# Designing a Minibinder for a Flavodoxin Domain

How can a small helical protein cover an oily surface while accommodating the charges around it? This site, on a flavodoxin domain-containing protein from Eubacteriales, mixes methionines and other hydrophobic residues with lysines.

Target sequence: MKPTAIVYTSNTGKTERYARMLSNELSIPAYSISQAKKSLEKGADIIYMGWLMAATVKDLPKANKKYNVCAVCGVGLCPTGEMLSEVRSAARIPDNIPLFTVQGGMDKEKLKGVYAIMIKMLIKMVSSKKDKTEGDVAMLDLLLKGGDYVCKENLLSVIEWYNKE

Starting binder: MSEKNLTKKEKKRRKEYEKLLKKANKLIDEYLKEILDPDERDEIKPPFKFLREGFKDMKPAAPLKEFIEDMEAEIERRKK

Computed backbone of the complex, before any changes:
């Protein structure tokens, strides 16, 4: 079933920017999860986009309760296409549901509450590892510098999937 | 290696760290059980599980002390 809308949850705006880009590419509307309450019927076929934290996808359980989630796109720190098995396992995404991960970056100044506490602690944990992998070093650089990696090219896999449906 | 290979200072430091671990885990349990609503809990459990495992391998106590203080403040904030 081809999705007719994108529903997203954004924290610092990077997921929203990806949702708007994808909306333009696919010619379907994008709504925040709060806007979707007013604009979409229960059971609507959607692409869900959410911010990643430690491999979980923000508000995915809420979206699954209301909509038919046809595909999931996680927006996170790691390079596009990484963390797929970790996200699928942590978010309990069924194997038959397409999953995509795209690099968005992080604006540390905008993190709030327990998520800010977790990021601070994650930095300290990775910093203290004796035998850092290249991935650990890259992750630490991203966590410390933050940054903005939003670009349309990171959505190519999602777009290709949609066009095959 | 076994504990009997540790110096007296190292054993004392390990015991102090274990006390901090207990306190950190108690705060996480309180946050999950009593502070978060059900939808928030499902999303935040995996990140906390990851952090608990990482705490076991950390050597310096200062980051864990800071985490405890931050969590105490966050719990207080949410009760308001």
């Amino acid at each position: 079933m081809k999705p007719t809308a994108i529903v997203y949850t954004s924290n610092t705006g990077k997921t929203e920017r990806y949702a708007r880009m994808l909306s333009n590419e696919l010619s379907i509307p994008a709504y925040s999860i709060s806007q979707a309450k007013k604009s979409l019927e229960k059971g609507a076929d959607i692409i869900y986009m959410g911010w990643l934290m430690a491999a979980t996808v923000k508000d995915l359980p809420k979206a699954n309760k209301k909509y038919n989630v046809c595909a999931v796109c996680g927006v996170g720190l790691c390079p596009t296409g990484e963390m797929l098995s970790e996200v699928r396992s942590a978010a309990r995404i069924p194997d038959n549901i397409p999953l995509f991960t795209v690099q968005g970056g992080m604006d540390k100044e905008k993190l709030k509450g327990v998520y800010a506490i977790m990021i601070k602690m994650l930095i300290k944990m990775v910093s203290s590892k004796k035998d850092k992998t290249e991935g650990d070093v890259a992750m630490l650089d991203l966590l410390l510098k933050g940054g903005d990696y939003v670009c349309k090219e990171n959505l190519l896999s999602v777009i290709e999937w949609y066009n095959k449906e | 290696m076994s504990e009997k290979n540790l110096t007296k200072k190292e054993k004392k430091r390990r015991k102090e760290y274990e006390k901090l671990l207990k306190k950190a885990n108690k705060l996480i349990d309180e946050y999950l059980k009593e502070i978060l609503d059900p939808d928030e809990r499902d999303e935040i459990k995996p990140p906390f599980k990851f952090l608990r495992e990482g705490f076991k391998d950390m050597k310096p106590a200062a980051p864990l002390k800071e985490f405890i203080e931050d969590m105490e403040a966050e719990i207080e904030r949410r009760k308001k």

All structures and binding changes here are computational predictions, not measurements. Each variant is built from and compared with the current lead, the best design so far. Mutations always refer to the binder.

## The rim of the interface

What do P63M and E74L do in helix 3? P63 rests on target M121 and K124, and E74 on target G113, V114 and I117. Predicted binding is about the same, so the starting design remains the lead. L74 keeps the glutamate's neighbors, while M63 and binder M58 both lose target M121.

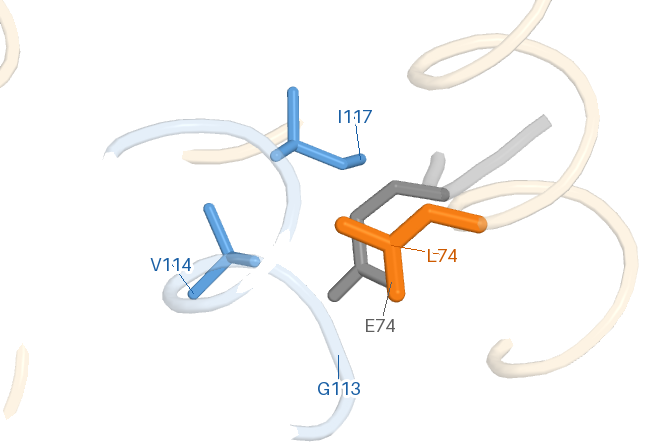
E74L beside target G113, V114 and I117, with the old side chain gray, the new one orange and target residues blue. Only one of the repeated predictions is pictured each time, with dashes for its possible hydrogen bonds; the text goes by what most predictions agree on, which may be fewer bonds.

How do D39E and D57E, which lengthen two acids in helix 2, fare? D39 touches target K62 and forms a salt bridge with K65, while D57 has no steady partner. The variant ties in silico and is set aside. E39 keeps the bridge but leaves K62, and E57 still engages nothing.

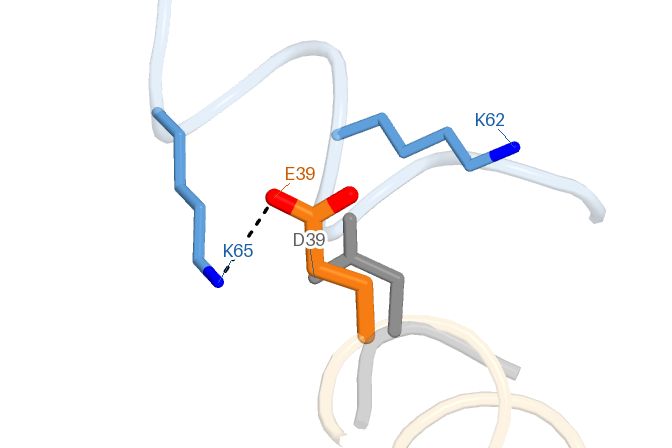
D39E with target K62 and K65.

## Helix 2 and its neighbors

What about shortening an acid with E43D? E43 hydrogen-bonds with target T56 and the D59 backbone, touches P61 and pairs with K58, close to D59's like charge. The variant outperforms in silico and becomes the current lead. D43 keeps the K58 salt bridge and stays near D59, but loses the hydrogen bonds and P61. These contacts do not explain the gain.

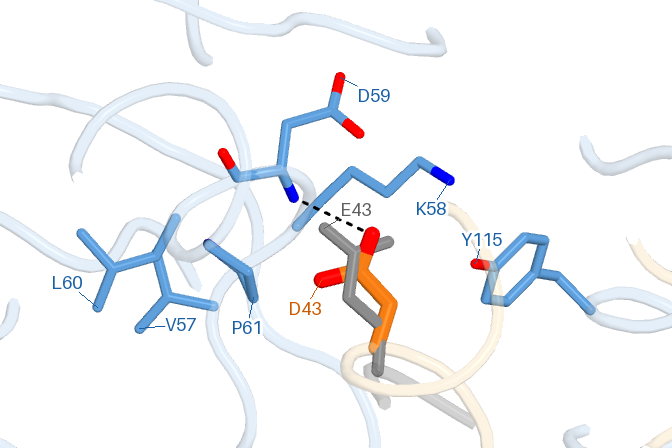
E43D near target K58, D59 and P61.

How does L51Y affect a methionine patch? Binder L51 lies against target M118, M121 and M125. A weaker binder is expected, and the mutation is dropped. Y51 keeps those neighbors and hydrogen-bonds to the M118 backbone, but the pose shifts and binder D43 loses target K58. The bulkier ring may fit only by displacing the binder.

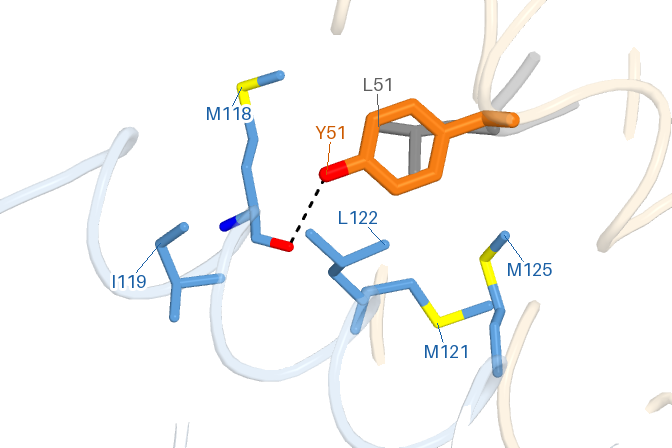
L51Y among target M118, M121 and M125.

What happens with D43F and F48M together? D43 pairs with target K58, and F48 touches target V114 and M118. This variant is expected to be a stronger binder, and both mutations enter the current lead. F43 nestles among target W51, M53, T56, V57, K58 and Y115, while M48 keeps only M118. Filling that largely nonpolar pocket plausibly outweighs the lost salt bridge, though this pair alone cannot assign credit.

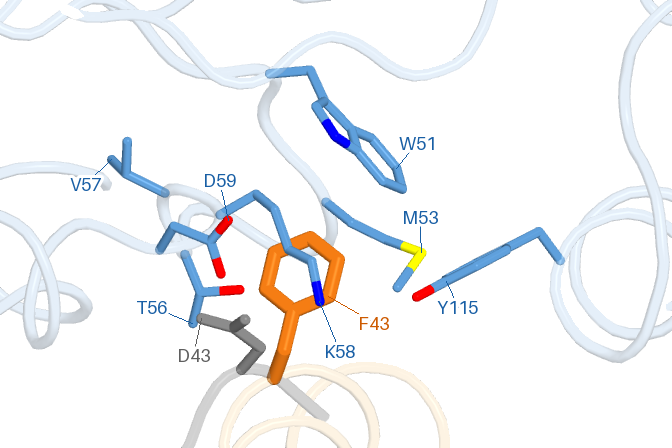
D43F among target W51, M53, T56, V57, K58 and Y115.

Does L64M matter in helix 3? L64 only grazes target M121. The prediction hardly moves, and the current lead stays. Methionine makes the same glancing contact, suggesting a peripheral position.

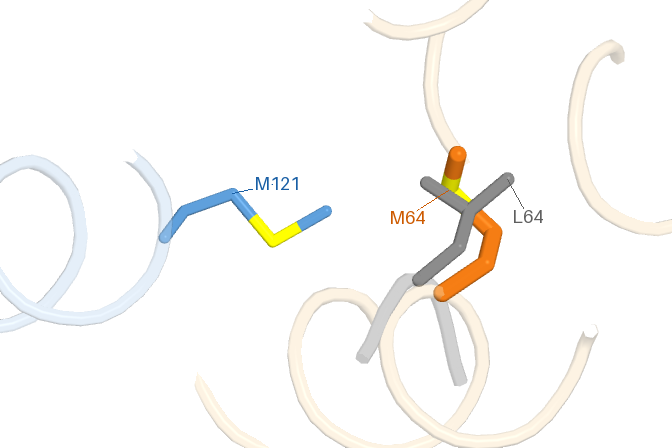
L64M near target M121.

What does Y31E do in helix 1? Y31 leans on target V114. The variant underperforms badly in silico and is discarded. E31 still reaches V114, but the binder shifts, and its F43 loses target T56, V57 and Y115. The tyrosine may brace the pose in a way that a flexible acid beside valine cannot.

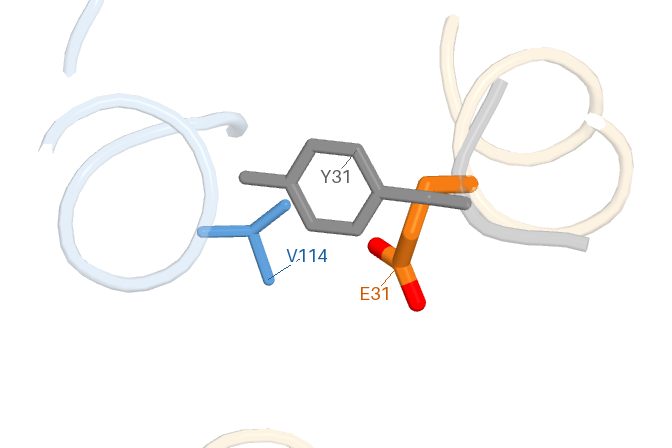
Y31E beside target V114, with the earlier binder overlaid.

How do F43D and L51Y combine? F43 occupies the pocket by target W51, and binder L51 touches target M118, M121, L122 and M125. Predicted binding is much weaker, so neither is kept. In a shifted pose, D43 pairs with target R92 and Y51 retains only M125. Disturbing two hydrophobic anchors at once probably accounts for the loss.

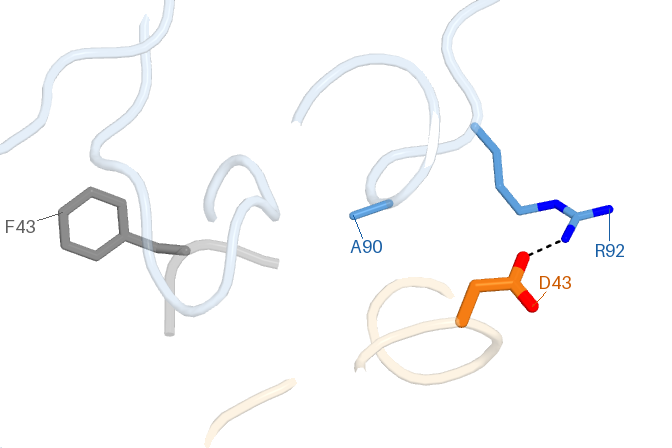
F43D with target A90 and R92, with the earlier binder overlaid.

And F43D alone? It removes the same ring from between target W51, M53 and Y115, leaving binder M48 in place. The variant underperforms in silico, so F43 stays. D43 regains the salt bridge with target K58 but sits near the negative D59 and leaves the pocket unfilled. This isolates position 43: phenylalanine itself contributes to the predicted binding.

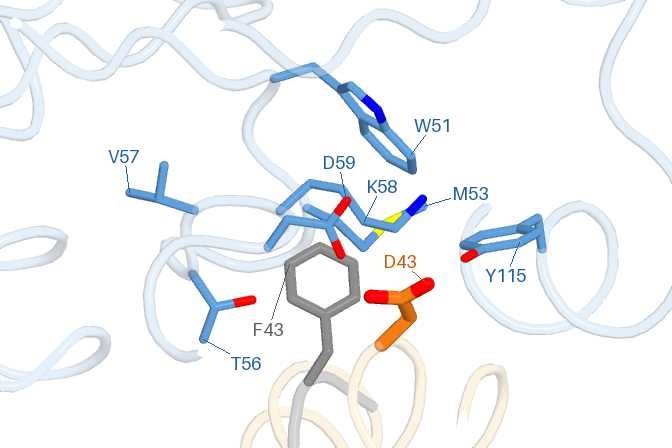
F43D near target W51, K58, D59 and Y115.

What follows from F43L with R77K? F43 fills its pocket, while R77 in helix 3 just brushes target G113. The pair is expected to bind far more weakly and is rejected. L43 keeps target W51, M53, K58 and Y115 but misses T56 and V57, and K77 has no steady contact. Leucine may be too small, although the lysine's share is unknown.

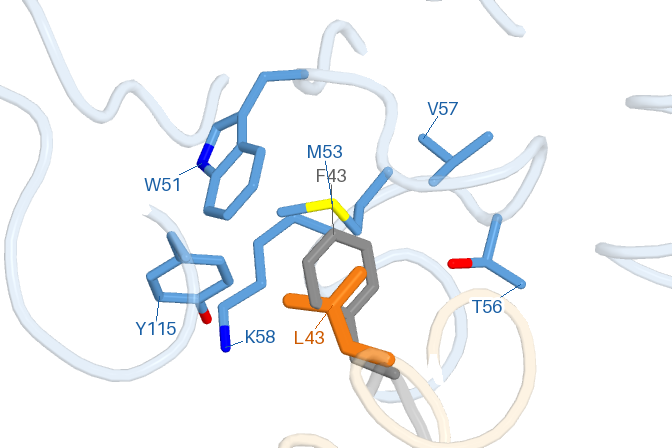
F43L among target W51, M53, T56, V57, K58 and Y115.

## Helix 3 beside the lysines

What does a charge do in P63D? The proline touches target M121 and K124. The result is level in silico, and P63 is retained. D63 forms a salt bridge with K124 but gives up M121, perhaps an even trade, since exposed ion pairs compete with water.

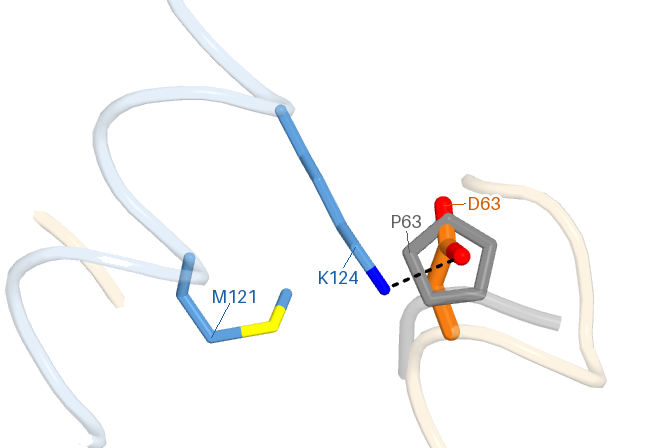
P63D beside target M121 and K124.

## The face of helix 2

How does F43E, restoring the starting residue, compare? F43 contacts target W51, M53, Y115 and the stretch from T56 to K58. The variant is expected to be a weaker binder and is not kept. E43 pairs with K58 and hydrogen-bonds to the D59 backbone, near that residue's like charge. As with aspartate, polar contacts apparently cannot replace the ring's packing.

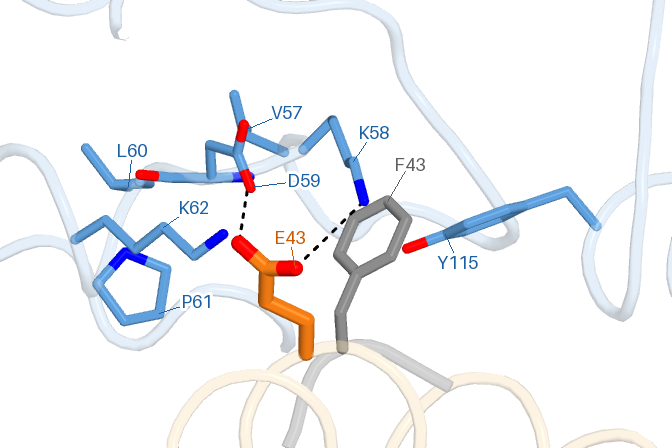
F43E near target K58, D59 and Y115.

What comes of I44S with D70E? I44 sits against target Y115 and M118, while D70 in helix 3 touches target I117 and pairs with K120. The variant falls far behind in silico and is dropped. No reliable binding arrangement emerges, so new contacts cannot be described. Losing hydrophobic bulk at 44 is a plausible cause, but D70E may contribute.

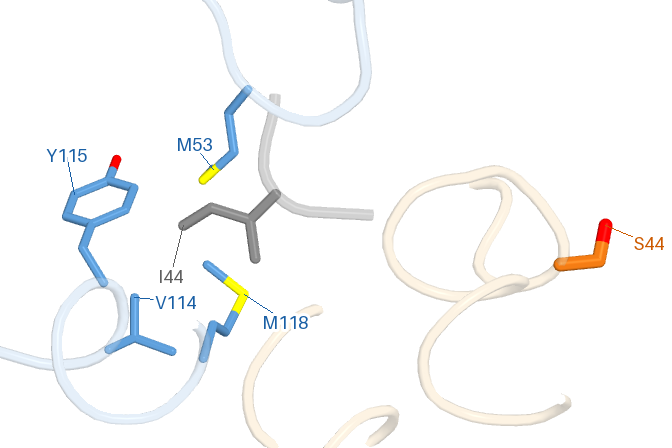
I44S near target M53, V114, Y115 and M118, with the variant overlaid on the earlier design.

What difference does the hydroxyl of F43Y make? The existing ring reaches across target W51, M53, T56, V57, K58 and Y115. Tyrosine underperforms in silico, leaving the current lead unchanged. Y43 holds only M53 and K58. A polar group at the ring's tip may keep it from seating properly.

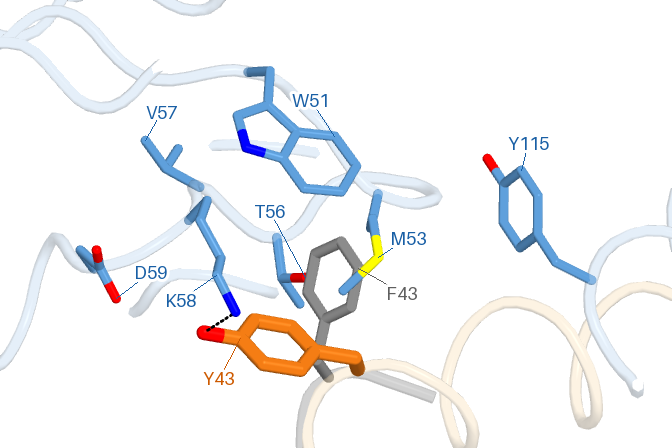
F43Y with target W51, M53, K58 and Y115.

How does the site respond to F50Y and L51K? Binder F50 covers target L122 and M125, and binder L51 touches those plus M118 and M121. Much weaker binding is expected, and both are discarded. The prediction cannot place this binder with confidence. Burying lysine's charge among methionines is likely costly, though the two mutations are not separated here.

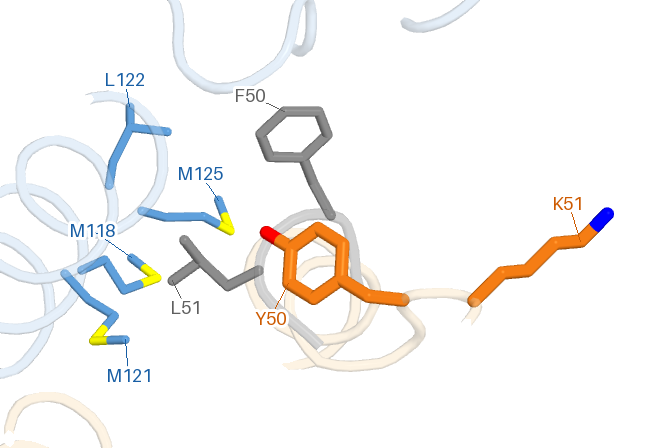
L51K and F50Y near target M118, M121, L122 and M125, with the variant overlaid on the earlier design.

What about F43E with F50T? One ring occupies the pocket by target W51, and the other lies on target L122 and M125. The variant underperforms by a wide margin in silico and is not adopted. E43 touches only target K58, and T50 meets target A54 instead of the ring's partners. The loss exceeds that from F43E alone, suggesting that F50's packing matters too.

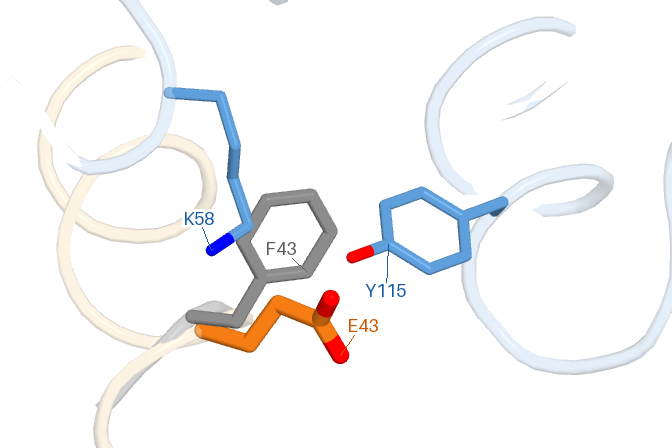
F43E with target K58 and Y115, with the earlier binder overlaid.

What do F43W and I44M do side by side? F43 sits between target W51, M53 and Y115, and I44 touches Y115 and M118. The variant outperforms in silico and becomes the current lead. W43 keeps the pocket contacts, now hydrogen-bonding to Y115, while M44 extends to M53. The broad indole and flexible methionine may fill this region more completely, but neither is tested alone.

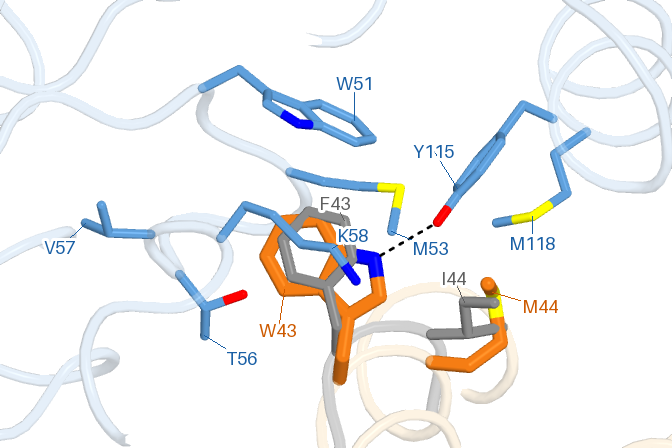
F43W and I44M among target W51, M53, K58, Y115 and M118.

## What this target wants

That last variant is the best overall, differing from the start by E43W, I44M and F48M. It has a confidently modelled interface and is expected to be a much stronger binder than the starting design.

Final binder: MSEKNLTKKEKKRRKEYEKLLKKANKLIDEYLKEILDPDERDWMKPPMKFLREGFKDMKPAAPLKEFIEDMEAEIERRKK

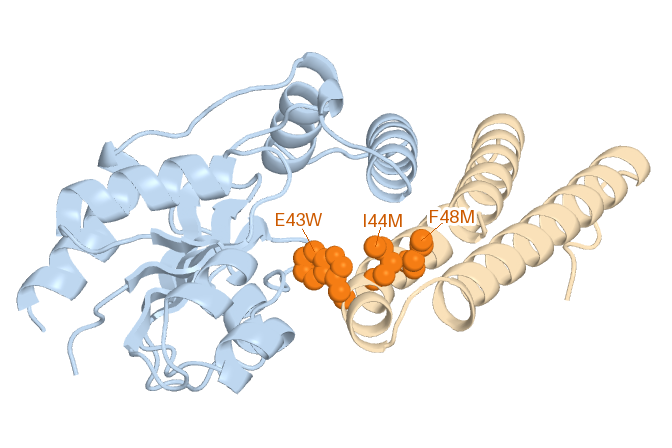
The final complex, with the target pale blue, the binder pale orange and side chains that differ from the start as orange spheres.

The predictions favor a hydrophobic face centered on binder helix 2. Position 43 suits a large aromatic in the pocket by target W51, M53 and Y115: phenylalanine, or tryptophan alongside M44. Acids and tyrosine do less well there, as does leucine when paired with R77K.

They also favor nonpolar bulk at binder position 44, F50 and L51 against the target's methionine-rich helix, and Y31 against target V114. M48 is carried along, but has no steady target contact in the final model.

Binder P47, F55, M58, F67 and M71 extend the hydrophobic face, and E66 and D70 pair with the target's lysines, though none is tested individually. The mutations tried at binder positions 39, 57, 63, 64 and 74 change little. Above all, the predictions favor avoiding small polar or charged residues at the hydrophobic anchors, even where they offer a new salt bridge.